Interviewer: The target is a bacterial DUF4258 domain-containing protein: MPTFLSYKEDKMSSFEPPYFEIVTPLGIKVRTTLSHWTKIITIKHPIMAGQENIVKQTLQFPTEIRRSKTDLDVYLYYKYQLPYFVCVVAKHLNRDGFIITAYRTNNIKRGDLIWTT

The starting nanobody, numbered sequentially along its chain, is: QVQLQESGGGLVQAGGSLRLSCAASGNTISGYQMGWYRQAPGKERELVASISSSRNTRYADSVKGRFTISRDNAKNTVYLQMNSLKPEDTAVYYCAAQEFFYDDDSPEPVPEEEYWGQGTQVTVSS

The two are predicted to dock like this:
């Protein structure tokens, strides 16, 4: 069942060591913590359990990056992974980034295109 | 907790310029996305320009190239420079401060906190 996941929770856990971090094509070091990743895979998107490698690849080698029209510091990293896209959503702050969520989608990609392969 | 006060509105001839200011008090704007919205009589309020805490910007198509949003976090103030004004720009202009979070089932952020000013009238005559 989906539950609330907030940027503020990720901010509070920023003193926890990174579970992983990836420098993206935008030159931003995007990270998550084990506690936050665990919330994603147990509560929000269980299908992503065990999918750390594709999340890392989506951040490092996306097909395209889009920026949210609503929150201009939120970036959507898309990677084509037949027959779906993987989307990793990150907030960028001061050259750092935090994973907000990650999921699979075949829906129309959101946001404004700002980077493509 | 954030109080916003707009200023700089008024009557101006088409082709003219105005600079709107939005002074914030009660808290710093440094963590907020700031925006200018406008509402003409009988129309819905629309986004004019927004600027994130990292200074990324977005503009409505109708004002692109004519309007510039900026922020001065040290003065706790956001600005809208409006050039090449048209009668269609006539509206009440509102400053907003927003902080977002993600909904569990949506990749798009939703406002968690949202503060609005009282508005300032801009009237552009032919």
């Amino acid at each position: 069942m989906p539950t609330f996941l907030s940027y503020k929770e990720d901010k509070m856990s920023s003193f926890e060591p990174p579970y992983f971090e990836i420098v993206t094509p935008l030159g931003i070091k995007v990270r998550t913590t084990l506690s936050h990743w665990t919330k994603i895979i147990t509560i929000k998107h269980p299908i992503m359990a065990g999918q750390e490698n594709i999340v890392k690849q989506t951040l490092q080698f996306p097909t395209e990056i889009r920026r949210s029209k609503t929150d201009l510091d939120v970036y959507l990293y898309y990677k084509y992974q037949l027959p779906y896209f993987v989307c990793v959503v990150a907030k960028h702050l001061n050259r750092d980034g935090f994973i907000i969520t990650a999921y699979r989608t075949n829906n129309i990609k959101r946001g404004d295109l700002i980077w493509t392969t | 907790q954030v109080q916003l006060q707009e200023s700089g509105g008024g009557l101006v001839q088409a082709g003219g310029s105005l600079r709107l200011s939005c002074a914030a008090s009660g808290n710093t704007i440094s963590g907020y996305q700031m925006g200018w919205y406008r509402q003409a009589p009988g129309k819905e309020r629309e986004l004019v320009a927004s600027i994130s805490s990292s200074r990324n910007t977005r503009y409505a198509d109708s004002v692109k190239g004519r309007f510039t949003i900026s922020r001065d976090n040290a003065k706790n103030t956001v600005y809208l420079q409006m050039n090449s004004l048209k009668p269609e720009d006539t509206a009440v202009y509102y400053c907003a401060a927003q902080e977002f979070f993600y909904d569990d089932d949506s990749p798009e952020p939703v406002p968690e906190e949202e503060y609005w000013g009282q508005g300032t009238q801009v009237t552009v005559s032919s």

Designer: Every structure here, and every gain, loss or lack of change in binding, is computed rather than measured.

Interviewer: What does the replacement P109D in CDR3 do?

Designer: It is predicted to diminish binding sharply. The binder's Pro109 rests against the target's loop residues Thr70 and Asp71, while aspartate keeps only Thr70. The pose shifts, and although the binder's Asp104 reaches the target's Tyr103, its Gln33 and Asn56 lose contacts with the target's Leu72. Placing an acid near Asp71 and losing proline's rigidity may both hurt.

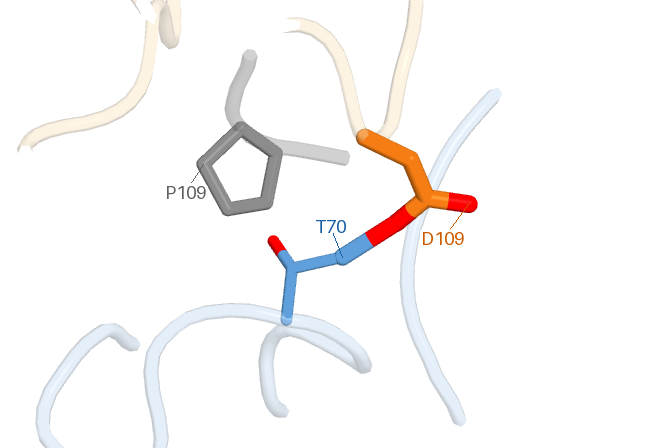
P109D beside Thr70, with the old binder laid onto the new pose, the old side chain gray, the new one orange and target residues blue. Each close-up shows one of several predicted models, with close polar atoms joined by dashes; a bond that most other predictions lack is treated as absent in the text.

Interviewer: How about Y102L with E108Q, both in CDR3?

Designer: This variant ranks far worse. In the parent sequence, Tyr102 lies against the target's strand residues Val89 and Ile100, and Glu108 hydrogen-bonds to the target's Ser68. The variant has no reliable pose. Leucine may fill that hydrophobic surface less well than a ring, but either replacement could be responsible.

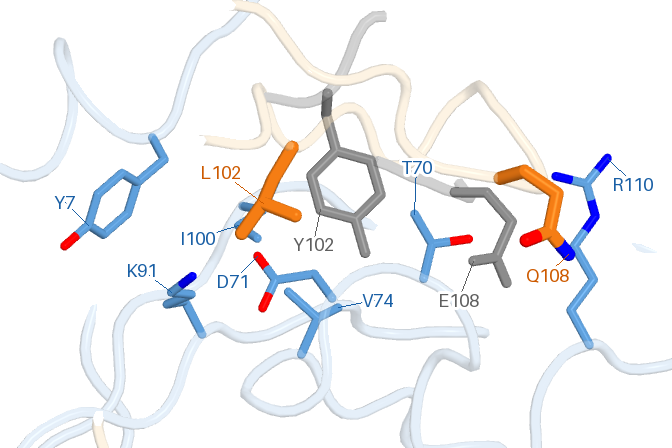
Y102L and E108Q laid onto the earlier pose, with target residues including Asp71, Ile100 and Arg110.

Interviewer: And S54R in CDR2 with F101L in CDR3?

Designer: Computed binding stays about the same, so the parent sequence is kept. Ser54 hydrogen-bonds to the target's Asp73. Arginine instead leans on Asp73, His92 and Leu93 and bonds to the Leu93 backbone. At binder position 101, leucine trades the target's Phe4 for Ser6. Gains and losses may cancel.

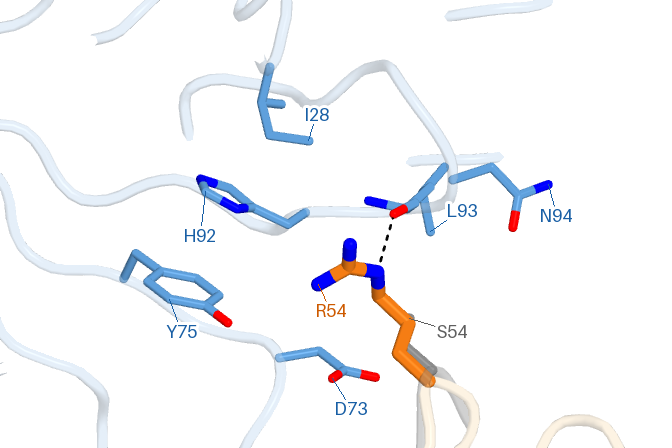
S54R with the target's Asp73, His92 and Leu93.

Interviewer: What happens with I51S in CDR2 and E108I in CDR3?

Designer: The calculation strongly disfavors them, and the binder's placement becomes uncertain. Ile51 has no lasting contact with the target, so serine may act through the nanobody's own structure. Isoleucine at 108 also cannot make glutamate's hydrogen bond to the target's Ser68.

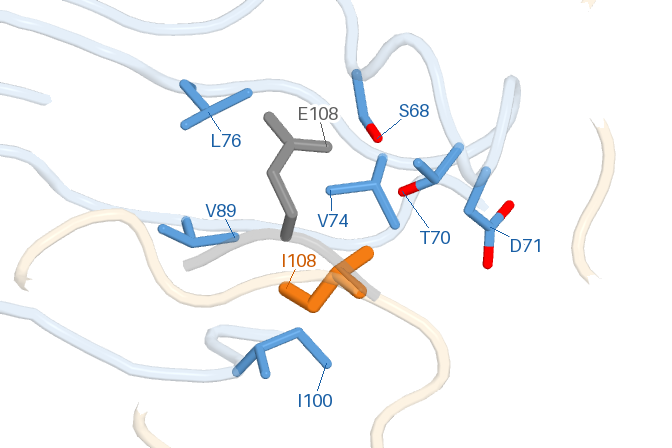
E108I with the target's Ser68, Thr70 and Asp71.

Interviewer: What about I51N by itself?

Designer: Computed binding goes far down, with no dependable pose. Interface contacts don't explain this. Position 51 usually points into a nanobody's core, so I infer that a polar side chain, whether asparagine or serine, supports CDR2 poorly.

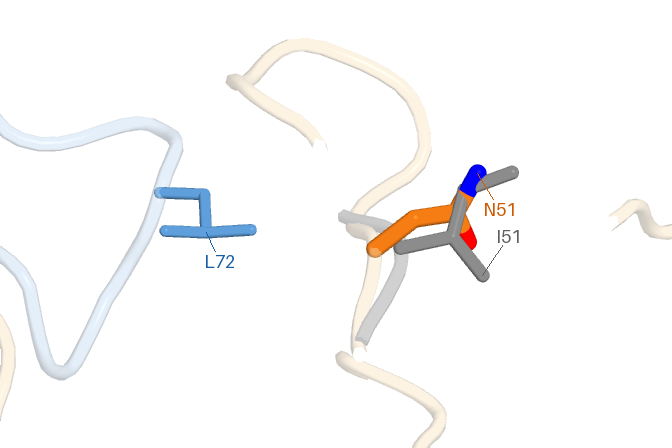
I51N laid onto the earlier pose, with the target's Leu72.

Interviewer: How do Q33E, S54A and D105S fare together?

Designer: They rank far worse and leave the pose unresolved. Gln33, in CDR1, hydrogen-bonds to the target's backbone at Thr70 and Leu72. Glutamate lacks its amide donor and adds negative charge near an acidic loop. Alanine removes the Ser54 hydroxyl that can bond to the target's Asp73, while the binder's Asp105 only grazes the target's Pro2. The individual effects can't be separated.

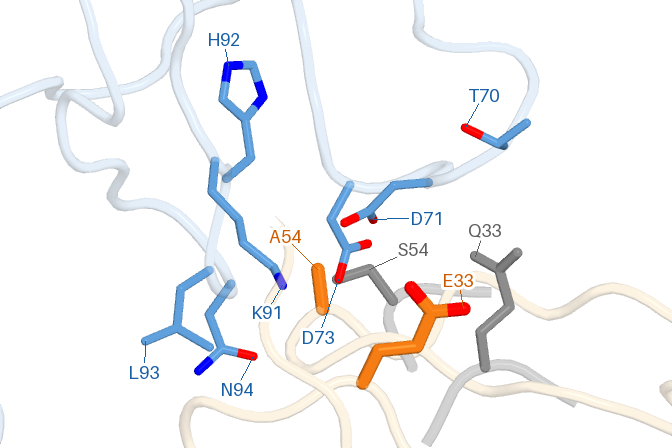
S54A and Q33E with the target's Thr70, Asp71 and Asp73.

Interviewer: What comes of F101D with P109Y?

Designer: The pair is predicted to diminish binding greatly, and no trustworthy pose emerges. Aspartate replaces a ring that lay against the target's Phe4, while bulky tyrosine replaces the compact proline beside the target's Thr70 and Asp71. Either could disrupt how CDR3 fits.

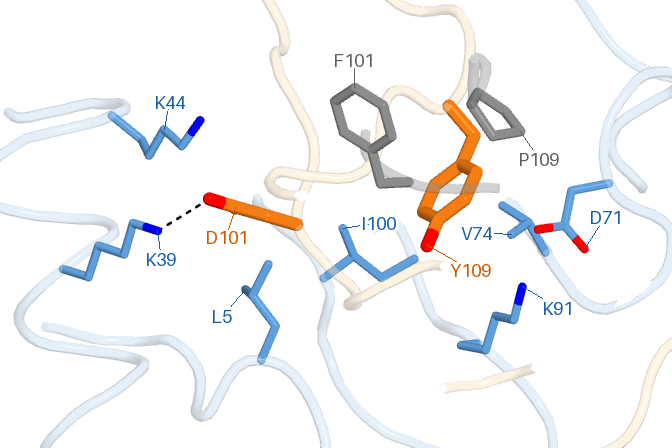
P109Y and F101D with target residues including Lys44, Asp71 and Lys91.

Interviewer: And Q33T with D104E?

Designer: That variant ranks far worse, without a settled pose. Threonine is probably too short for the backbone bonds Gln33 makes. Asp104 forms a salt bridge with the target's helical Lys44, and glutamate keeps the charge but changes the reach. I suspect position 33, though nothing isolates it.

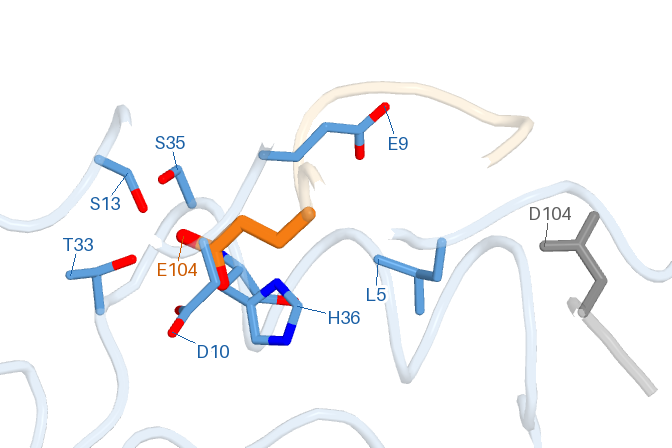
D104E laid onto the earlier pose, with target residues including Leu5, Glu9 and His36.

Interviewer: What about F101I with S106I, both in CDR3?

Designer: Computed binding goes up, and this becomes the parent sequence. Ile101 keeps the contact with the target's Phe4 and adds Ser6. Ser106 only brushes the target's Arg110, and Ile106 has no consistent partner in this model. The binder's Asp103 gains contact with Phe4 and a salt bridge to the target's Lys44, and its Arg58 bonds to the target's Lys69 backbone. The loop may sit better as a whole, but neither replacement can take sole credit.

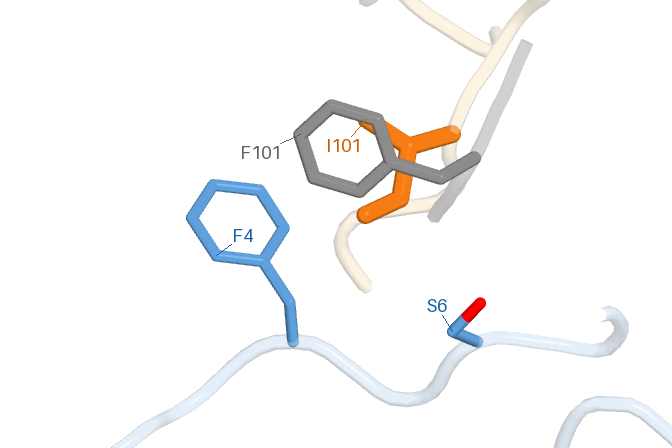
F101I with the target's Phe4 and Ser6.

Interviewer: How does that sequence respond to R58Y in CDR2, with D104L and P107G in CDR3?

Designer: The calculation favors this variant, and all three replacements carry forward. Tyr58 keeps arginine's contact with the target's Leu72 but gives up Lys69, removing a positive charge from beside that lysine.

In the parent sequence, Asp104 hydrogen-bonds to the target's His45 and Thr101. Leu104 bonds to both through its backbone, pairs with the target's Thr3 backbone, and nestles against Thr3, Ile43 and Lys44. That suggests a site suited to a nonpolar side chain. Gly107 makes only glancing contacts, as proline does, but may free the loop. The binder's Glu108 swaps the target's Ser68 for a salt bridge with Arg110, while Asp103 loses its bridge. Which replacement matters most remains open.

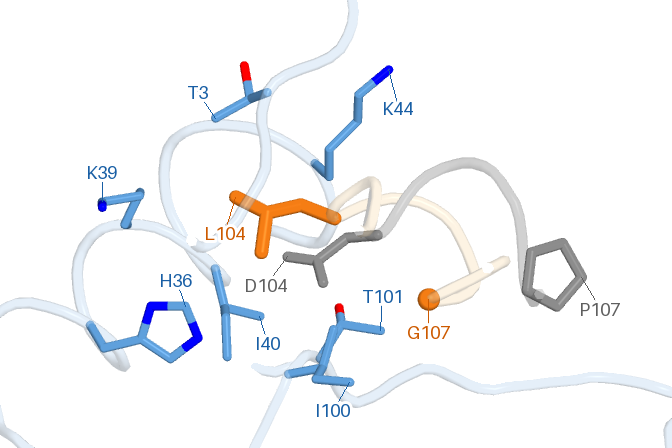
D104L and P107G, with the old binder laid onto the new pose, and target residues including Thr3, Lys44 and Thr101.

Interviewer: What does I106P do?

Designer: It ranks worse. In the current parent sequence, Ile106 lies against the target's Tyr103 and Arg110, with a backbone hydrogen bond to Arg110. Proline touches and bonds to Tyr103 but loses Arg110, and the binder's Leu104 no longer rests on the target's Thr3. The rigid ring probably reshapes this stretch of CDR3.

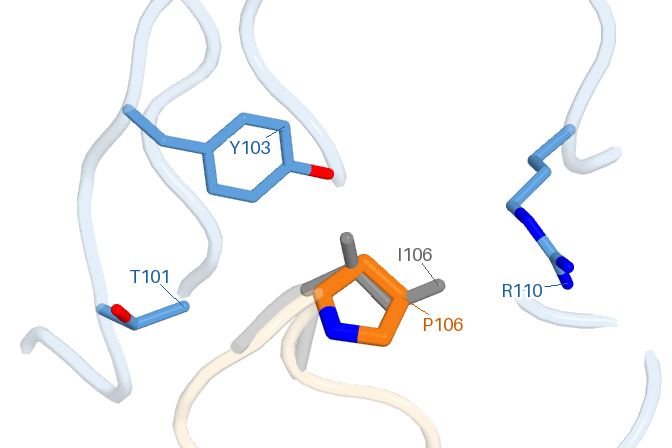
I106P with the target's Thr101, Tyr103 and Arg110.

Interviewer: And Q33L, D105E and I106V together?

Designer: Computed binding drops steeply, and the pose is uncertain. Leucine cannot make the side-chain hydrogen bonds of Gln33. Asp105 bonds to the target's His45 through its backbone, which glutamate could in principle retain, and valine offers less surface to the target's Tyr103 and Arg110. Position 33 is again a suspect.

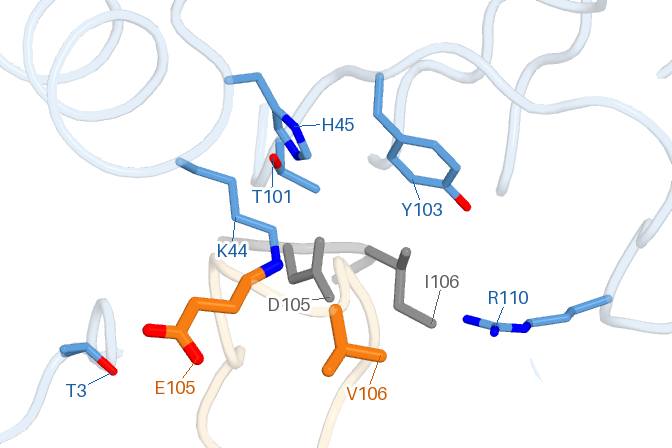
D105E and I106V with the target's His45, Tyr103 and Arg110.

Interviewer: What about Q33W with I101E?

Designer: They are heavily disfavored by the calculation, with no credible pose. Tryptophan is a bulky substitute for glutamine against the target's backbone, and glutamate puts a charge where Ile101 meets the target's Phe4. This echoes the variant containing F101D, though neither acid appears alone.

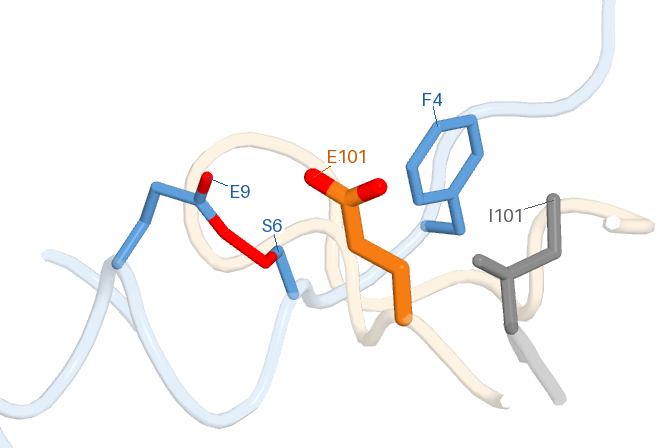
I101E laid onto the earlier pose, with the target's Phe4, Ser6 and Glu9.

Interviewer: How do F100L and I106L compare with the parent sequence?

Designer: They rank far worse. The binder's Phe100 covers the target's Thr70 and Asp71, whereas leucine reaches only Asp71. Leu106 keeps the target's Tyr103 and the backbone bond to Arg110, but no longer packs against that arginine. Gln33 also stops resting on the target's Leu72. Shape seems to matter here as well as hydrophobicity.

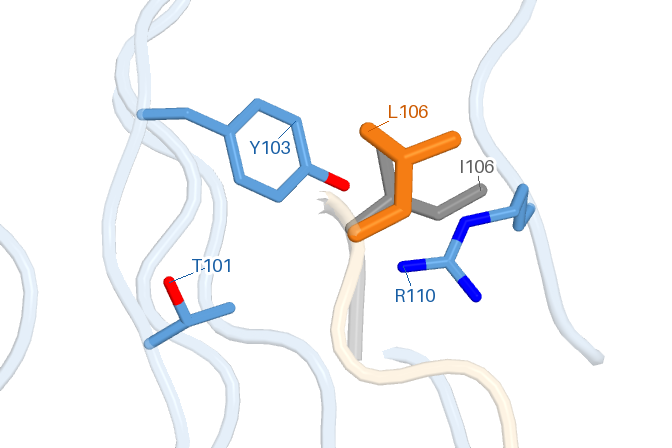
I106L with the target's Thr101, Tyr103 and Arg110.

Interviewer: And E99T, at the base of CDR3?

Designer: It is predicted to boost binding and is kept. Glu99 forms a salt bridge with the target's Lys8 in the starting design, but has no persistent target contact in the parent sequence, and neither does threonine. Contacts don't explain the gain. Removing an unpaired charge or steadying the loop might.

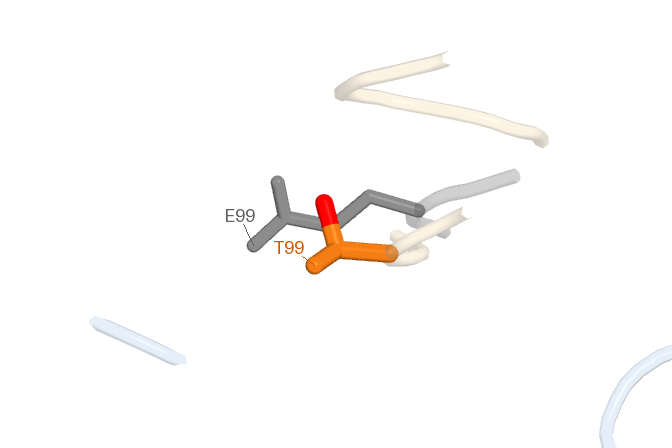
E99T, with no target residue close enough to be drawn.

Interviewer: Which design is best overall?

Designer: The variant carrying R58Y, E99T, F101I, D104L, S106I and P107G ranks far better than the start and has a confidently predicted interface: QVQLQESGGGLVQAGGSLRLSCAASGNTISGYQMGWYRQAPGKERELVASISSSRNTYYADSVKGRFTISRDNAKNTVYLQMNSLKPEDTAVYYCAAQTFIYDLDIGEPVPEEEYWGQGTQVTVSS

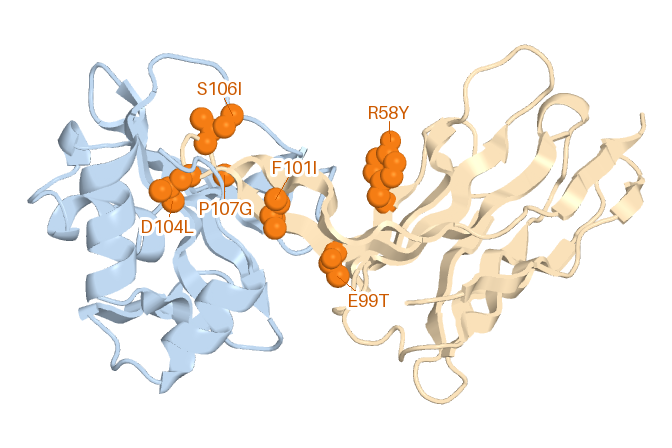
The whole final complex, with the target pale blue, the binder pale orange and side chains that differ from the start as orange spheres.

Interviewer: What does this target want from a binder?

Designer: The predictions favor polar partners and close packing around the target's loop from Thr70 to Asp73. The binder's Gln33 bonds to its backbone, Ser52, Ser53, Ser54 and Asn56 bond to Asp73, Tyr58 rests on Leu72, and Phe100 and Pro109 cover Thr70 and Asp71.

Along CDR3 they favor well-fitted, largely nonpolar side chains: Ile101 on the target's Phe4, Leu104 against Ile43 and Lys44, and Ile106 against Tyr103 and Arg110. The binder's Tyr102 packs against the target's Tyr7, Val74 and Ile100 while hydrogen-bonding to Asp71 and Lys91. Its Glu108 and Glu113 pair with the target's Arg110 and Lys8, and position 99 does better with threonine than glutamate.

The clearest things to avoid in the binder are asparagine at 51, aspartate at 109 and proline at 106. Replacing Gln33, Phe100 or Tyr102, or putting an acid at 101, also looks unfavorable, though that evidence comes only from combined replacements.